A protein surface that mixes nonpolar and charged side chains poses a chemical problem: a binder must displace water from it without leaving polar groups buried and unpaired. The target here, a Suppressor of fused-like domain-containing protein from Actinomycetes, presented such a surface. All structures and outcomes below were computed, and remain plausible predictions untested by experiment.

Target sequence: MHPLQPVVPPSAEALAVVVGRARVPVWMPWPLPVGWLFSGVAGAGDDRNGGRATVVACSGPGPLGGPGELLLIAEELGVGLGARYAGIEGPDPGSYIQTEKPPEGKVLAAGRPTPLWLLHGAPPDRAVFAGEACGLWLWAVLWPEQSGLMLYDELVLTDLRDAGAEVDLLPIGALSPRLVG

Starting minibinder: GVRRERLSAAYEELFREFFWPLARRELRAEYERRGIDAPPDPDDIRRTVDRLLEEYYRIHQENVELQHQ

Folding the sequences together gives this model.
Amino acid sequence: MHPLQPVVPPSAEALAVVVGRARVPVWMPWPLPVGWLFSGVAGAGDDRNGGRATVVACSGPGPLGGPGELLLIAEELGVGLGARYAGIEGPDPGSYIQTEKPPEGKVLAAGRPTPLWLLHGAPPDRAVFAGEACGLWLWAVLWPEQSGLMLYDELVLTDLRDAGAEVDLLPIGALSPRLVG
Amino acid sequence: GVRRERLSAAYEELFREFFWPLARRELRAEYERRGIDAPPDPDDIRRTVDRLLEEYYRIHQENVELQHQ
């Protein structure tokens, strides 16, 4: 697994560094759900290969009112960043996806409907979804588990590599504790 | 205040579908603590999900009121 770069407090500058190095999307719900804030970003890779995986953290009120956390991970096959955050054996989610069942979650990823399957076998304190977008893994990991309801109604994602100056309007919160662990 | 809008029937169904296994697991853990070796009663699961939906509506109305203060 490529090393995860140090996690730093969320800022426009931290986001720009990850975006500038990324070879994969940097997914963000856009617009953010009401009351949700950007709460961190990190990348995995090295100077030669660039960012082969990205993770974006958002934090806000969950569907039942308590604090919720969302991590969105984009990664090349075999990197294993998603599995690390999901708390499952990696590097890839494939053995945990039961494709004969309908996908439980869905996102609109840069205008493309992207089905996501709820993975079984993850720790019960979280909900883990994964699917394939443009030949890459897309993971959504949510805490506490009930926050996973957010993926049952289509969530619209923007690739921040394609965003312009509107990212300066991104509401910024405190660093998500889930991004560190 | 009363909530201004209800979830659609389709979304209430998704809510119930999502929460059913979570409620079942919580009840199974409760049964284990009590030494009951039986699967949770589906009616108890349904009542638990109904209470969660009521809490969702209560919280949603409170959030609307706070935003307008």

The model could not place the starting design on the target with confidence. Each variant was built from the current lead and compared with it.

Mutating binder leucine 22 to isoleucine was predicted to improve binding. The binder now took a defined position, with Ile22, in its first helix, against target Glu145 and Gln146. Branching nearer the backbone may have fitted that stretch of target helix better. This variant became the current lead.

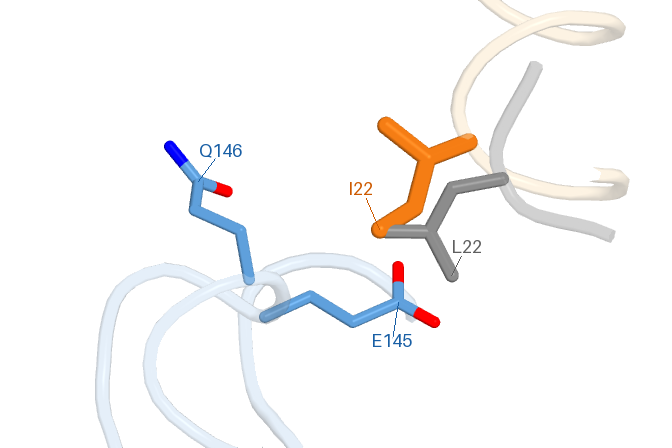
Leucine 22 to isoleucine beside target Glu145 and Gln146, with the old side chain gray, the new one orange and target residues blue. In every panel, a dashed line is a polar contact in that particular model; the discussion ignores those that don't recur across predictions.

In the second helix, tyrosine 56 to isoleucine together with isoleucine 59 to leucine made binding far less likely, by the model. The original residues had rested on target Pro63 and Leu64, respectively, and the variant had no reliable placement. Either mutation could have been responsible, and neither was kept.

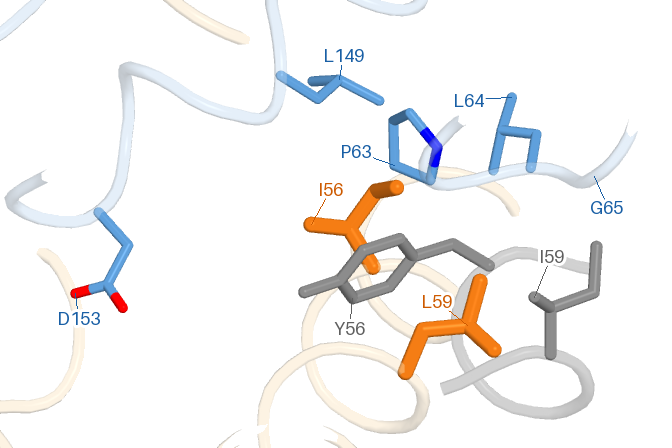
Tyrosine 56 to isoleucine and isoleucine 59 to leucine, near target Pro63, Leu64 and Leu149.

Changing tyrosine 11 to threonine and phenylalanine 19 to leucine, both in the first helix, was predicted to improve binding greatly. Tyr11 had grazed target Lys106, Tyr152 and Asp153, whereas Thr11 brushed only Tyr152. Leu19 retained target Leu149 but released Leu64, which binder Leu52 now met. Binder Asn63 also reached target Val34, while binder Arg25 left target Pro124. The smaller side chains perhaps let the helices settle differently. Both were carried forward.

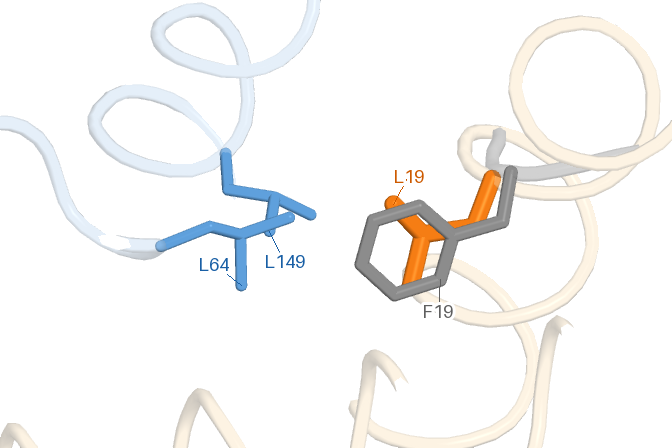
Phenylalanine 19 to leucine, with target Leu64 and Leu149.

Leucine 27 to valine left predicted binding essentially unchanged. Neither side chain at this first-helix position held a contact with the target. Although binder Arg25 returned to target Pro124, the current lead stood.

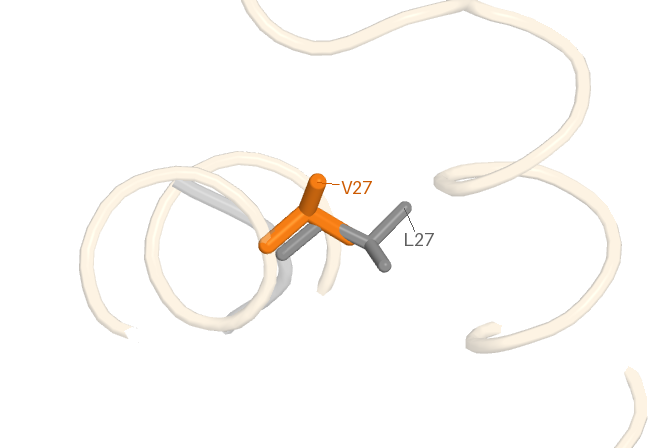
Leucine 27 to valine, with no target residue near enough to draw.

A variant combining phenylalanine 18 to alanine with isoleucine 59 to threonine was much less likely to bind, by the model. Phe18 had reached from the first helix into a pocket lined by target Leu118, Ala127, Glu145, Gln146, Gly148, Leu149 and Tyr152. Alanine touched only Tyr152. Position 59 shifted from target Leu64 to Pro63, binder Tyr56 picked up Leu64, and binder Asn63 lost Val34. Emptying the pocket was a likely cost, although the mutations were not tested separately. Both were dropped.

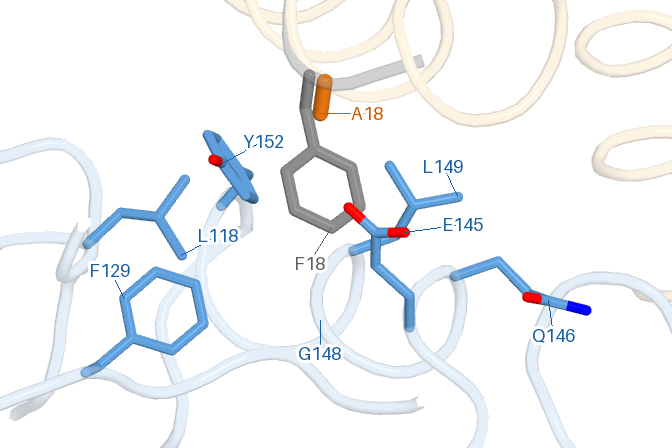
Phenylalanine 18 to alanine, among target residues including Leu118, Leu149 and Tyr152.

The model predicted improved binding for phenylalanine 15 to methionine. Both side chains lay against target Leu149 and Tyr152, but flexible methionine may have let its neighbors fit more closely. Binder Leu14 gained contact with target Glu104, and binder Glu55 with target Leu64, although binder Glu17 also approached the like charge of Glu104. Met15 joined the current lead.

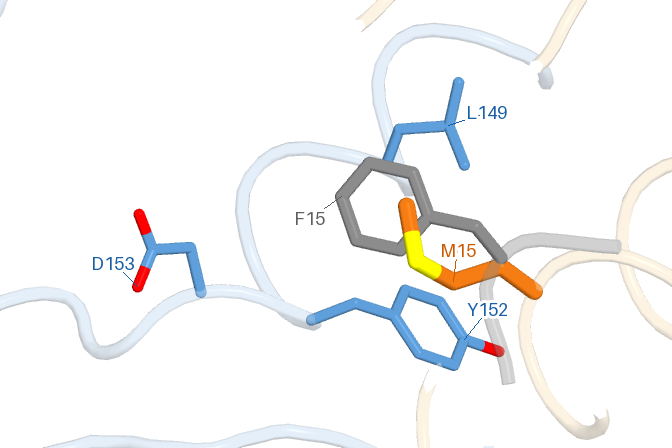
Phenylalanine 15 to methionine, with target Leu149, Tyr152 and Asp153.

Phenylalanine 18 to arginine was predicted to impair binding. Of the target pocket, arginine contacted only Leu118 and Tyr152, and binder Glu55 lost target Leu64. A charged group is costly to remove from water and probably replaced the nonpolar ring poorly. Phe18 stayed.

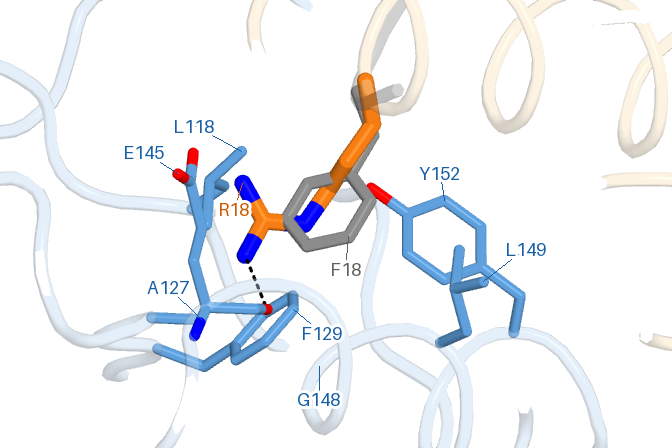
Phenylalanine 18 to arginine, among target residues including Leu118, Ala127 and Tyr152.

With arginine 4 to tyrosine and histidine 60 to glutamine, the design was more likely to bind, by the model. Arg4, in the binder's opening loop, had lacked a lasting partner, whereas Tyr4 lay against target Asp153 and hydrogen-bonded to it. Position 60 traded a glancing contact with Asp153 for one with target Pro63. The hydrogen bond offered a plausible explanation, but the gain belonged to the pair, and both were retained.

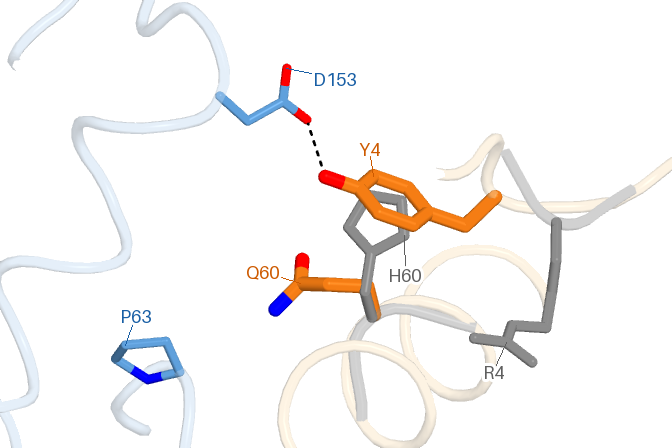
Arginine 4 to tyrosine and histidine 60 to glutamine, with target Pro63 and Asp153.

Tyrosine 56 to phenylalanine, paired with isoleucine 59 to arginine, made little difference to predicted binding. Phe56 preserved the contacts with target Pro63 and Leu149, suggesting that the hydroxyl was dispensable. Position 59 moved from target Pro63 and Leu64 to Leu64 and Gly65, perhaps using arginine's hydrocarbon stem. The pair was not adopted.

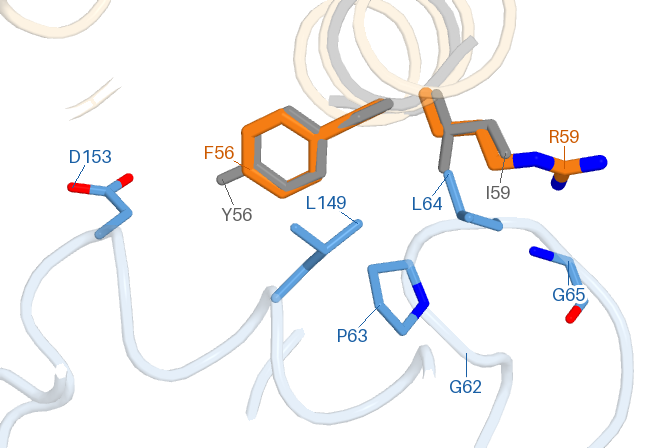
Tyrosine 56 to phenylalanine and isoleucine 59 to arginine, near target Pro63, Leu64, Gly65 and Leu149.

Arginine 25 to phenylalanine with glutamine 60 to glutamate was predicted to impair binding severely. In the current lead, Arg25 formed a salt bridge with target Glu145, and Gln60 skimmed target Pro63. The variant had no dependable bound arrangement. Removing a positive charge and adding a negative one could each have been costly near the target's acidic residues. Neither mutation was kept.

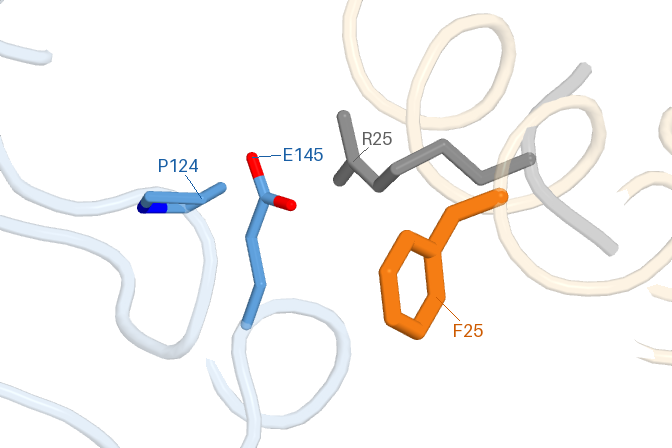
Arginine 25 to phenylalanine, with target Pro124 and Glu145.

After mutation of glutamate 17 to arginine, the design was about as likely to bind as before, by the model. Despite its earlier approach to target Glu104, Glu17 had no persistent contact in the current lead, and arginine found none. Glu17 remained.

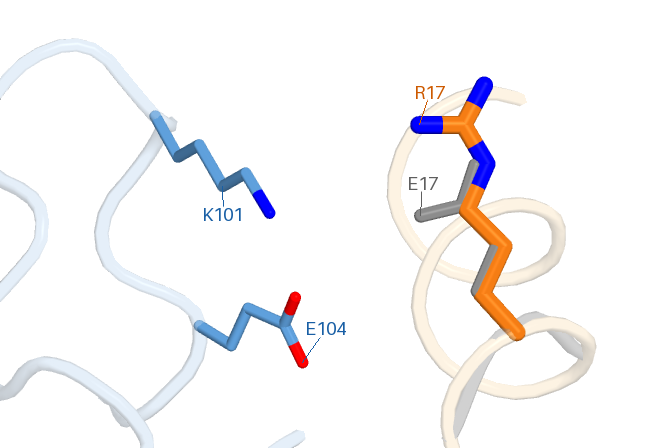
Glutamate 17 to arginine, with target Lys101 and Glu104.

Methionine 15 to tryptophan made binding far less likely, by the model. Tryptophan kept target Leu149 and Tyr152 and extended to Asp153, but binder Tyr4 and Leu7 both lost Asp153, including Tyr4's hydrogen bond. The bulky ring apparently displaced the binder's loop, so a contact gained locally cost others nearby. Met15 was retained.

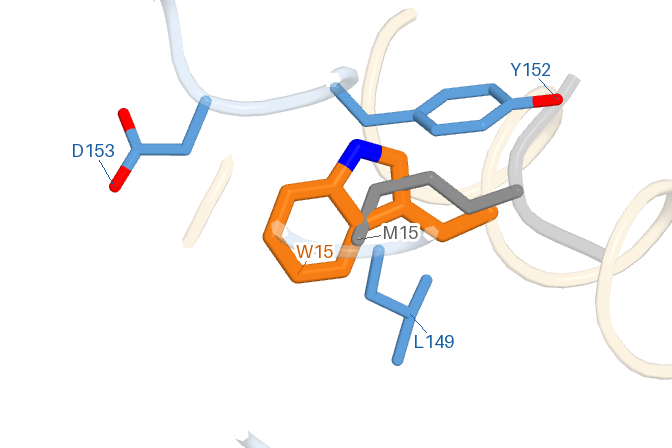
Methionine 15 to tryptophan, with target Leu149, Tyr152 and Asp153.

For leucine 19 to tryptophan combined with tyrosine 56 to asparagine, the model predicted greatly impaired binding. Both original residues had touched target Leu149, with Tyr56 also covering Pro63, and the variant could not be placed reliably. Crowding at position 19, loss of the ring at 56, or both may have been the cause. The current lead was unchanged.

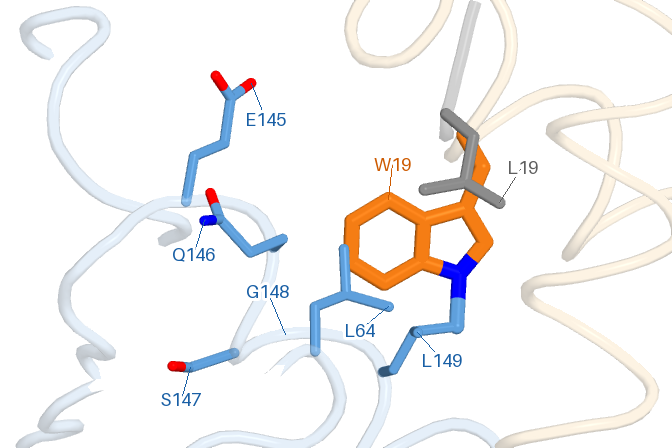
Leucine 19 to tryptophan, near target Leu64, Gln146 and Leu149.

Leucine 19 to methionine was roughly neutral for predicted binding. Methionine met target Leu149 as leucine had, consistent with their similar size and nonpolar character. Leu19 stayed.

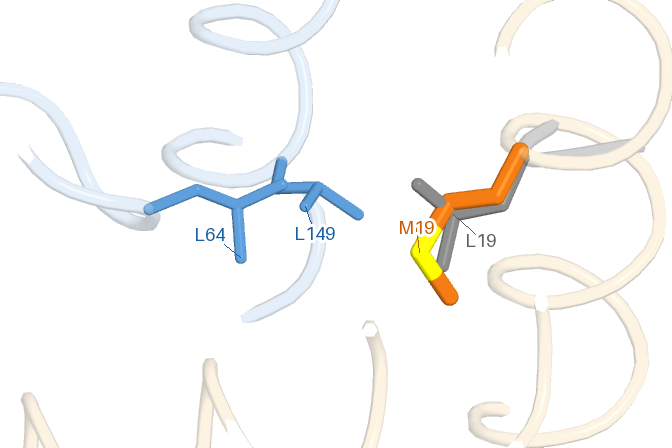
Leucine 19 to methionine, with target Leu64 and Leu149.

Alanine 23 to valine together with leucine 53 to isoleucine had no appreciable effect on predicted binding. These positions, one in each helix, did not steadily engage the target before or after mutation, and the pair was not carried forward.

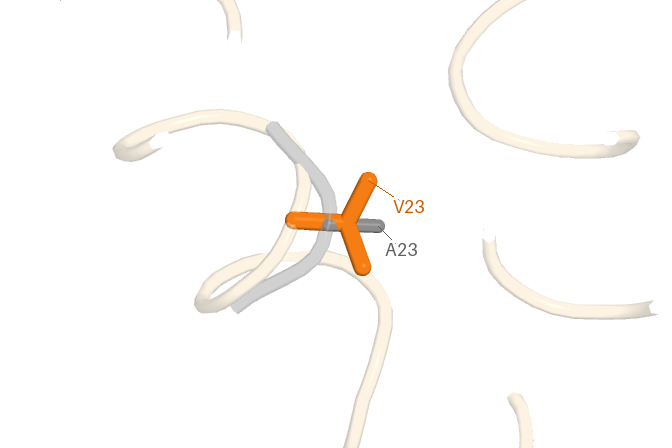
Alanine 23 to valine, with no target residue close enough to show.

The best design overall carried Tyr4, Thr11, Met15, Leu19, Ile22 and Gln60. It had a confidently modelled interface and was far more likely to bind than the start, by the model.

Final sequence: GVRYERLSAATEELMREFLWPIARRELRAEYERRGIDAPPDPDDIRRTVDRLLEEYYRIQQENVELQHQ

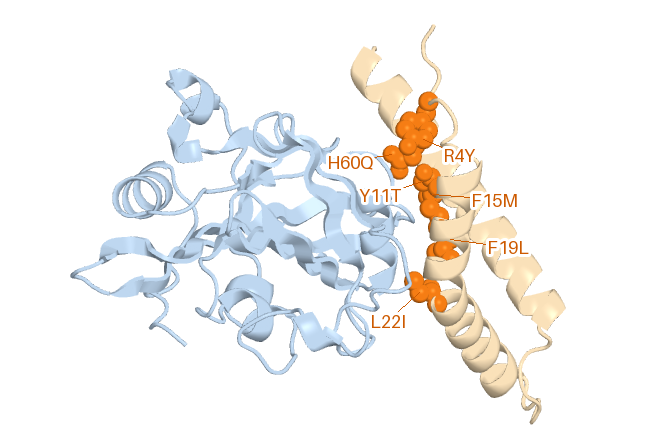
The final complex, with the target pale blue, the binder pale orange and side chains that differ from the start as orange spheres.

For this target, the predictions favored a nonpolar core on the binder's first helix: aromatic Phe18 in the pocket, medium-sized side chains at 15 and 19 against target Leu149, and isoleucine at 22. On the second helix, they favored an aromatic ring at 56, on evidence from paired mutations, with Leu52 and Ile59 covering target Leu64. Polar links bordered this core, from binder Tyr4 to target Asp153, binder Thr11 to target Lys106, and binder Arg25 to target Glu145, although none was tested alone. Positions 17, 23, 27 and 53 tolerated the mutations tried.

The clearest things to avoid, by the model, were tryptophan at 15 and arginine at 18. Paired mutations also cautioned against alanine at 18, tryptophan at 19, loss of the ring at 56, and removing the Arg25 salt bridge while adding an acid at 60.